Substitutions in a minibinder against a DUF4440 domain-containing protein

The target was a DUF4440 domain-containing protein from Phycisphaerae.

Target sequence: MSSIGNGTEGLGEAVDAFYSALLAMFGGDAAPMKAAWWHDDDVSYMGPGGDHRVGWDEIASEWDRQASLDLGGQVTPERRHLLTGEDLAVFTCVETGANLVDGRTAPVSIRASTVLRKRDGVWKVVAHQSDRLDHVAITS

Starting binder: MTREELVESFRDFMRDYQRQYDSFVRRGASEEELEALARDFREQRRRYRELFEALGDDENLFARVLQEFFY

This is the structural model for those sequences.
């Protein structure tokens, strides 16, 4: 009798791939981030700047735009939590670290939720929402 | 120029880039055209960084505003 997996094999790797892709995107390369997502009409992105994009074409465009900023730095997902179902999972975390902006570091503190979907044994991102913890105080 | 005025000018600059990038994509701009747009943006962003430095930017307002517009 074969071992029955719990349906989450590869899920941790998909989360890791998203954060590796984020690092590559900070360095100007959006291709890994595009590969980390399913390319469906109903994927969604709500970034810390307040954007709300639905559908892969608009989201792919945003990844290209963010890569064009040609920043650097790195972030690490901390305080990780994973809710799992059969073919959907929600990963939540606090992302910490720093961007490198024109030679100066800038701290990152972002709360994030990432929804992943399993299709044919493969987990990829279908939604991501984030907000910054500190940036709202800068406005006045 | 005051720091407040500089911050708002920089926010407008960042918003304009986002809109312009989206507009270029909707019009079918080539990879070369998008890369040229991005290079011009990065050049002007550097000039903003110099302005913040000239006014004294101990609070790192340059980076904090920039972070409002990307991950």

All structures were predicted, and effects on binding were computed from them rather than measured.

The first variant, p.Arg64Gly + p.Leu66Phe, altered binder helix 3, where Arg64 lay against target Ile138 and Leu66 against target Leu71 and Val101. Predicted binding showed no change from the starting design, which remained the reference. Gly64 only grazed target Ile138, while the larger Phe66 also reached target Leu69.

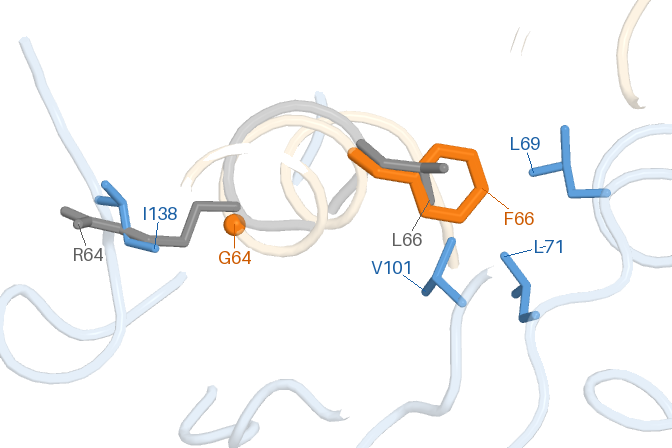
The p.Arg64Gly + p.Leu66Phe sites, with old side chains gray, new ones orange, and target Leu69, Leu71, Val101 and Ile138 blue. Throughout, dashed lines are the polar contacts of just the one model drawn; some don't hold up in repeat predictions, and the text doesn't count them.

In the binder's tail, p.Phe70Ile replaced a ring touching target Phe26, Gln66, Leu69, Leu71 and Asn99. Relative to the reference, the modelled interaction was neither stronger nor weaker. Isoleucine kept only the two leucine contacts, suggesting that the ring was dispensable.

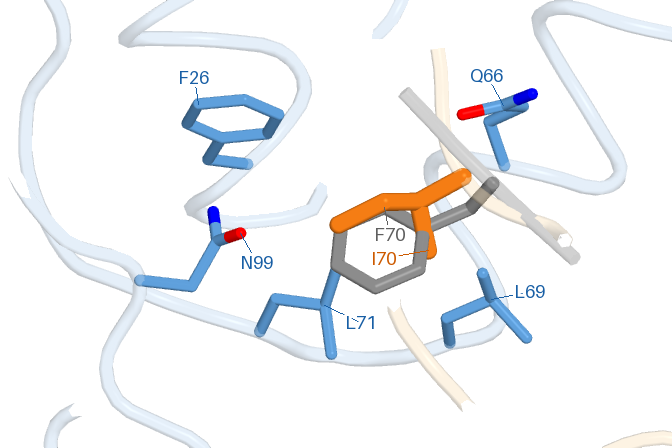
Substitution p.Phe70Ile beside target Phe26, Gln66, Leu69, Leu71 and Asn99.

Next, p.Tyr71His changed the binder's last residue, which met target Leu22 and His128 and hydrogen-bonded to target Glu95. Predicted binding held steady. Histidine preserved these contacts, touched target Trp63 and hydrogen-bonded to target His128, so one polar ring apparently stood in for another.

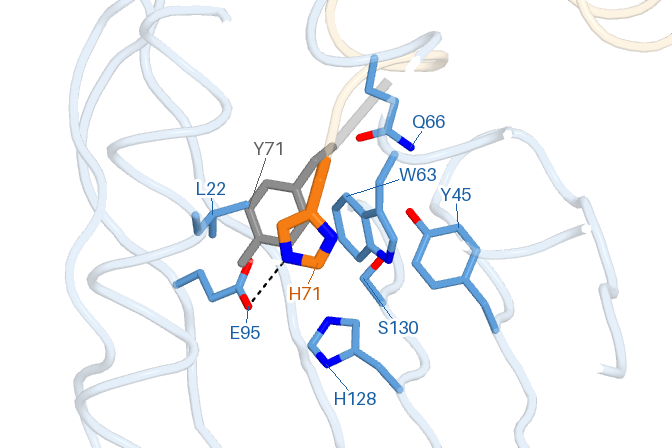
Substitution p.Tyr71His among target Leu22, Trp63, Glu95 and His128.

The pair p.Arg49Tyr + p.Leu66Ile replaced a helix 2 arginine resting on target Asp102 and the leucine beside target Leu71 and Val101. Computed affinity did not depart from the reference. Tyr49 lay against target Arg104 instead, and Ile66 retained only target Val101.

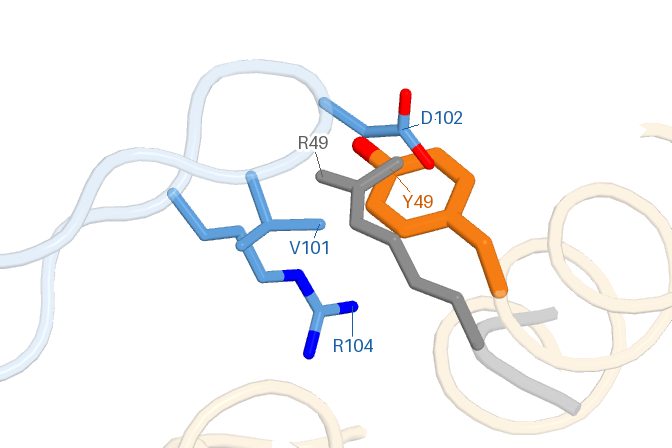
Substitution p.Arg49Tyr near target Val101, Asp102 and Arg104.

In p.Asp22Lys + p.Phe62Arg, the original helix 1 aspartate formed a salt bridge with target Arg53, and the helix 3 phenylalanine touched target Val101. The variant was predicted to be a worse binder. Arg62 paired with target Asp102, but Lys22 put a positive charge beside target Arg53. Repulsion or lost hydrophobic packing could have been responsible.

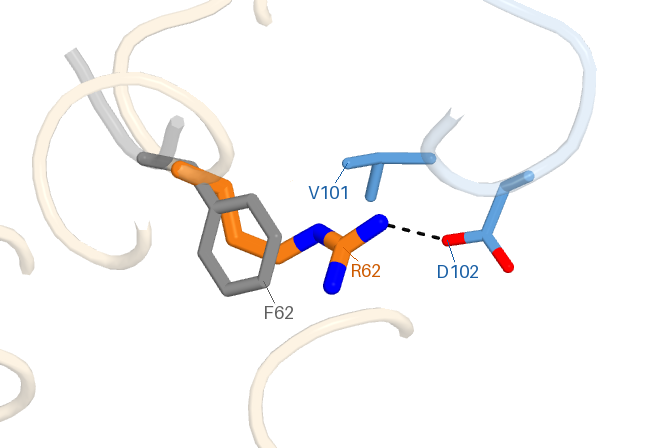
Substitution p.Phe62Arg beside target Val101 and Asp102.

Variant p.Leu66Val + p.Tyr71Leu shortened the side chain on target Leu71 and Val101 and removed the hydroxyl bonded to target Glu95. The prediction was an improvement in binding, and this became the reference. Val66 kept both neighbours, while binder Leu71 settled among target Phe18, Leu22, Met25, Tyr45, Trp63 and His128. This largely hydrophobic pocket plausibly suited leucine better than a polar ring, although neither substitution was tested alone.

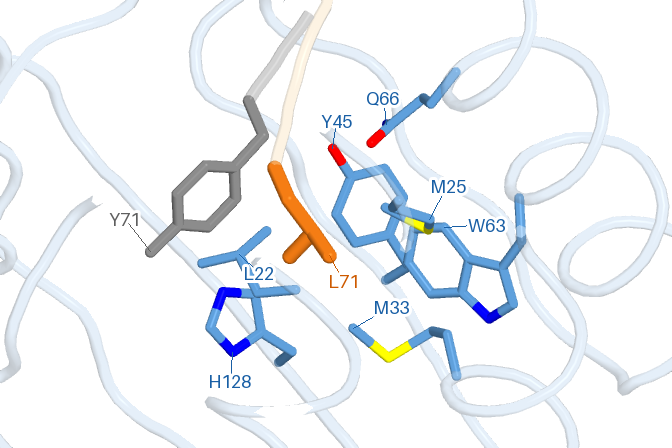
Substitution p.Tyr71Leu among target Leu22, Met25, Tyr45, Trp63 and His128.

In helix 2, p.Arg45Glu reversed the charge of a residue that paired with target Asp102 and hydrogen-bonded to the backbone of target Leu69. The modelled interaction was neither stronger nor weaker than in the new reference. Glu45 found no lasting partner, and binder Arg49 took up a salt bridge with target Asp102.

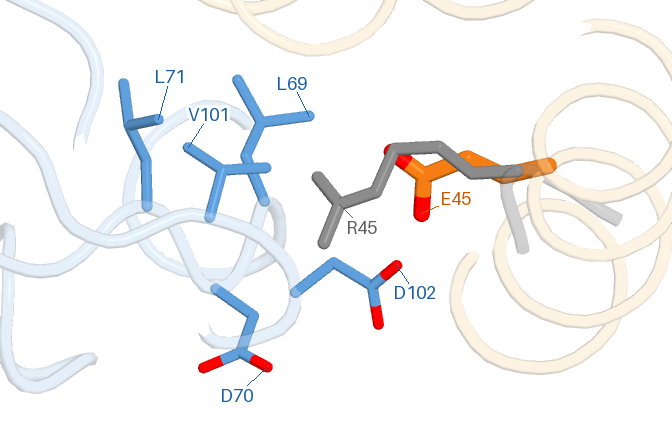
Substitution p.Arg45Glu near target Leu69, Val101 and Asp102.

At the end of helix 3, p.Phe69Trp enlarged a residue whose backbone hydrogen-bonded to target Arg65. Binding was predicted to hold steady. The bond persisted, as a backbone interaction can, and the larger ring gained no contacts.

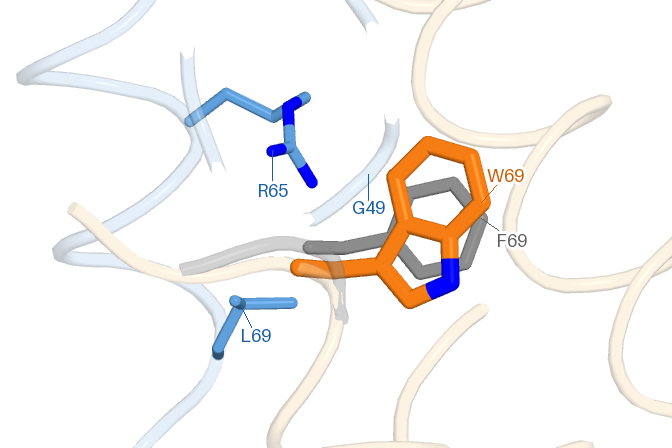
Substitution p.Phe69Trp near target Gly49, Arg65 and Leu69.

Variant p.Arg45Met + p.Glu68Leu replaced the arginine linked to target Leu69 and Asp102 and a helix 3 glutamate bonded, backbone to backbone, to target Gly49. Computed affinity declined sharply. Leu68 kept that bond and touched target Arg132, but Met45 had no stable contact. Losing the arginine's polar links may have contributed, yet p.Arg45Glu had lost them harmlessly, leaving the cause unresolved.

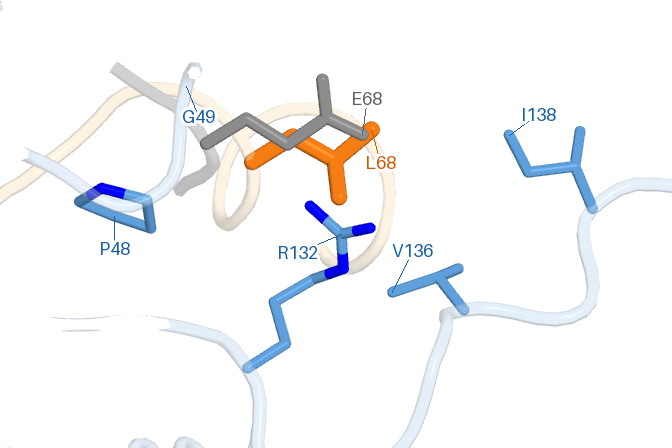
Substitution p.Glu68Leu near target Pro48, Gly49 and Arg132.

Then p.Phe70Ile was tried on the current reference, where the ring touched target Leu22, Met25, Phe26, Gln66, Leu69 and Leu71. This was predicted to be a far better binder and became the reference. Ile70 kept target Phe26, Gln66 and Leu71. Elsewhere, binder Arg45 reached target Val101, and new hydrogen bonds joined binder Asp22 to target Ser61 and binder Arg49 to the backbone of target Asp102. The ring had shared target Leu22 and Met25 with binder Leu71, so relief of crowding might explain why a previously neutral substitution now helped.

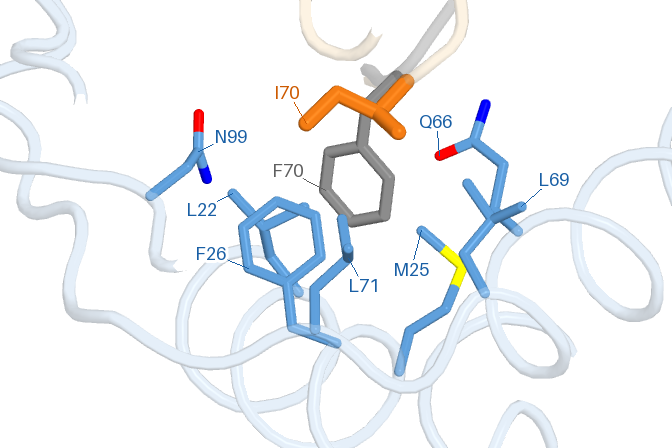
Substitution p.Phe70Ile among target Leu22, Met25, Phe26, Gln66 and Leu71.

The pair p.Arg45Val + p.Phe69Tyr changed the arginine contacting target Leu69, Val101 and Asp102 and the residue bonded to target Arg65. Predicted binding showed a large regression. Tyr69 kept the backbone bond, whereas Val45 lost all three partners. The short valine seemed the likelier cause, though it was not tested separately.

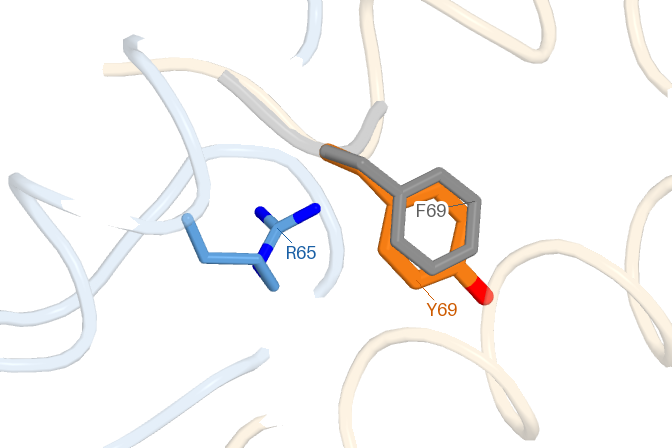
Substitution p.Phe69Tyr beside target Arg65.

In helix 1, p.Tyr21Trp enlarged a ring lying on target Asp64 and Arg65. The modelled interaction became neither stronger nor weaker. Tryptophan also touched target Ser68 and hydrogen-bonded to the backbone of target Ser61, additions that brought no evident benefit.

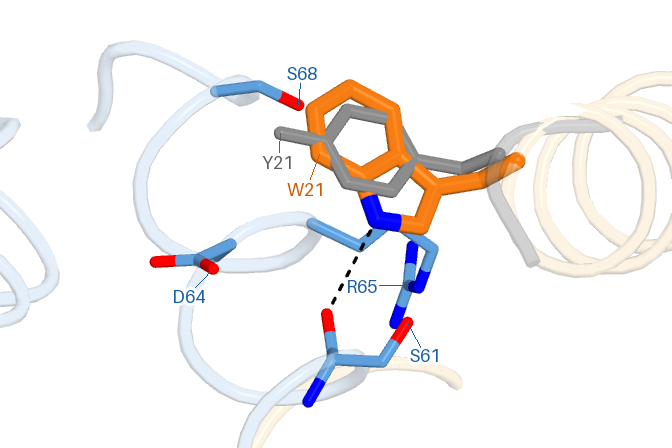
Substitution p.Tyr21Trp against target Ser61, Asp64, Arg65 and Ser68.

Variant p.Ala38Met + p.Phe69Trp altered a helix 2 alanine that grazed target Ser68 and the residue bonded to target Arg65. Predicted binding deteriorated greatly. Met38 rested against that serine and Trp69 kept its backbone bond, but the three contacts gained elsewhere with p.Phe70Ile disappeared. Added bulk may have shifted the binder; tryptophan had been tolerated only in an earlier reference, so either substitution could have been responsible.

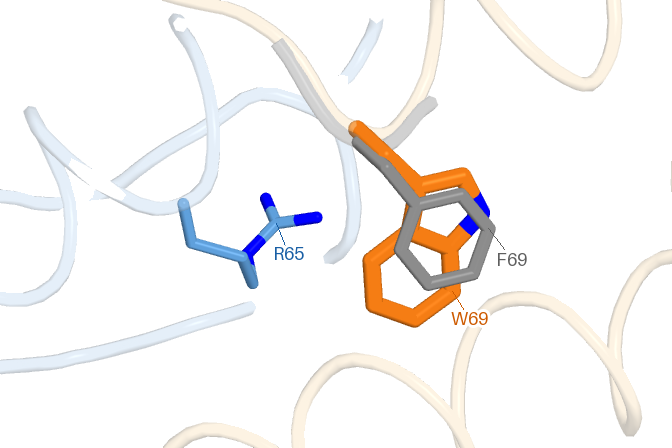
Substitution p.Phe69Trp beside target Arg65.

Substitution p.Glu8Pro changed a helix 1 residue with no persistent target contact. Computed affinity showed no departure from the reference. Proline likewise had no partner, and its tendency to disrupt helices carried no apparent cost here.

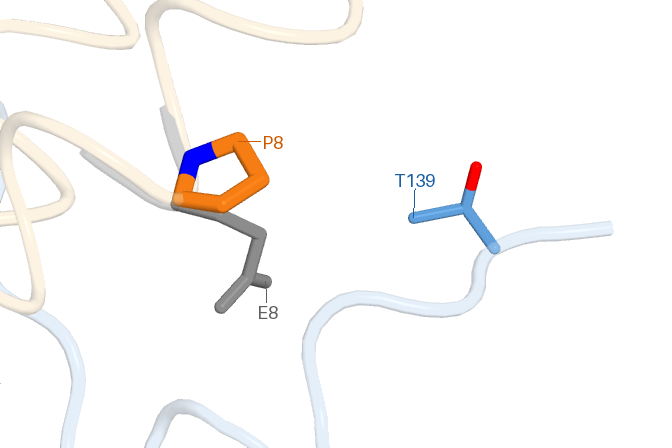
Substitution p.Glu8Pro shown with target Thr139.

In p.Gln67Arg + p.Ile70Leu, the original helix 3 glutamine hydrogen-bonded to target Asn99 and the backbone of target Ala106 and Pro107, while the isoleucine touched target Phe26, Gln66 and Leu71. The result was expected to be a worse binder. Arg67 reached target Val108 and Ile110 but lost both backbone bonds, and Leu70 exchanged target Phe26 for target Leu69. Either loss could have mattered.

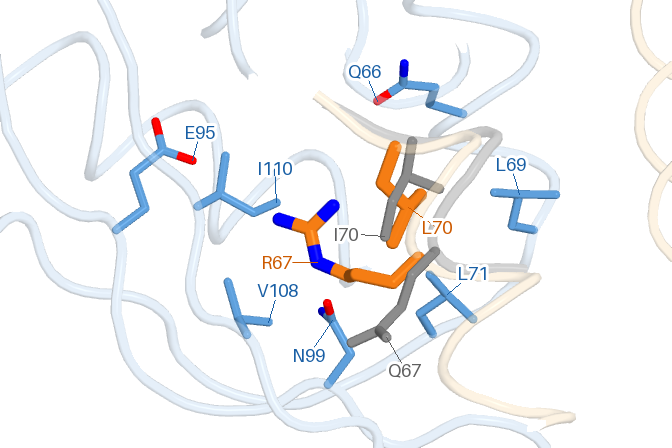
Substitutions p.Gln67Arg + p.Ile70Leu near target Gln66, Leu69, Asn99, Val108 and Ile110.

Also in helix 3, p.Ala63Arg + p.Glu68Asp replaced an alanine on target Val101 and a glutamate contacting target Gly49 and Leu133. Predicted binding regressed from the reference. Arg63 added target Thr105 and Ala106, and Asp68 left target Leu133 while forming a salt bridge with target Arg132. These gains were perhaps outweighed by contacts that binder Arg45, Arg49 and Asp57 lost with target Val101, Asp102 and Arg104.

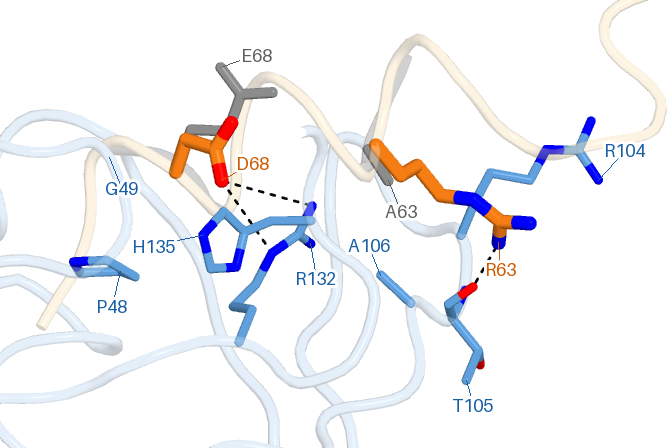
Substitutions p.Ala63Arg + p.Glu68Asp near target Gly49, Thr105, Ala106 and Arg132.

The single substitution p.Arg45Tyr replaced the arginine spanning target Leu69, Val101 and Asp102. Relative to the reference, the modelled interaction was much weaker. Tyrosine only brushed target Leu71 and Val101. Binder Arg49 paired with target Asp102, as it had with p.Arg45Glu, but this did not prevent the decline, suggesting that the current reference depended more on Arg45.

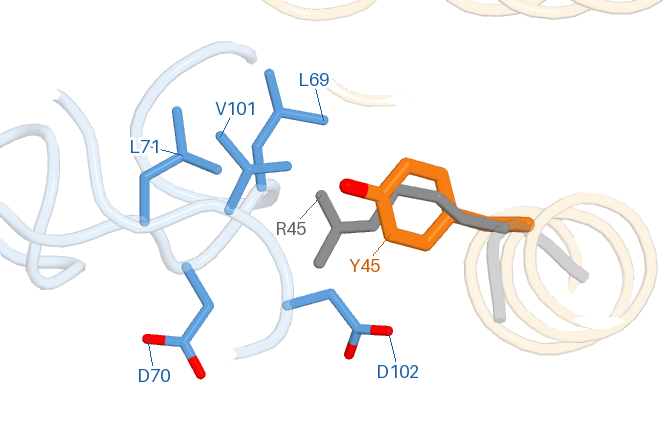
Substitution p.Arg45Tyr near target Leu69, Leu71, Val101 and Asp102.

In helix 2, p.Phe41Leu replaced a ring resting on target Leu69. Predicted binding held steady. Leucine kept the contact, so a smaller hydrophobic side chain apparently sufficed.

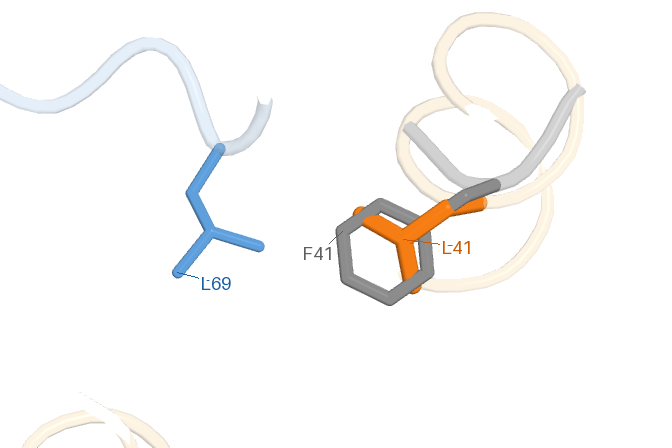
Substitution p.Phe41Leu against target Leu69.

Substitution p.Arg45Phe put a nonpolar ring in place of the arginine contacting target Leu69, Val101 and Asp102. Computed affinity declined from the reference. Phenylalanine retained only the valine contact, and packing presumably could not replace a hydrogen bond and a salt bridge.

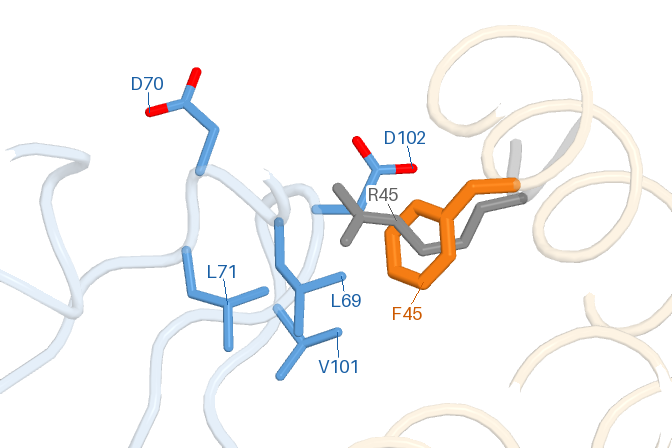
Substitution p.Arg45Phe near target Leu69, Val101 and Asp102.

The best design overall carried p.Leu66Val + p.Phe70Ile + p.Tyr71Leu and was predicted to bind far better than the start, with a confidently modelled interface.

Final binder: MTREELVESFRDFMRDYQRQYDSFVRRGASEEELEALARDFREQRRRYRELFEALGDDENLFARVVQEFIL

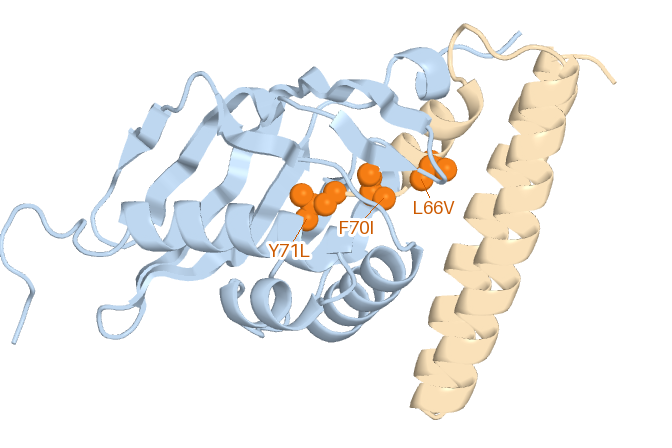
The final complex, with the target pale blue, the binder pale orange and side chains that differ from the start as orange spheres.

Against this target, the predictions favored an aliphatic binder tail, with Leu71 in the pocket lined by target Phe18, Leu22, Met25 and Trp63, and Ile70 against target Phe26. The isoleucine helped only once binder Val66 and Leu71 were present. Around this core, they favored keeping polar partners: binder Arg45 for target Asp102 and the backbone of target Leu69, and, less certainly because they were changed only in pairs, binder Asp22 for target Arg53 and binder Gln67 for target Asn99, Ala106 and Pro107.

Binder position 21 accepted a larger aromatic ring, and position 41 a smaller hydrophobic side chain. In the final setting, the predictions argued against aromatic replacements for Arg45. Paired substitutions also suggested avoiding a positive charge at binder position 22, added bulk at positions 38 and 69 together, and changes to Glu68.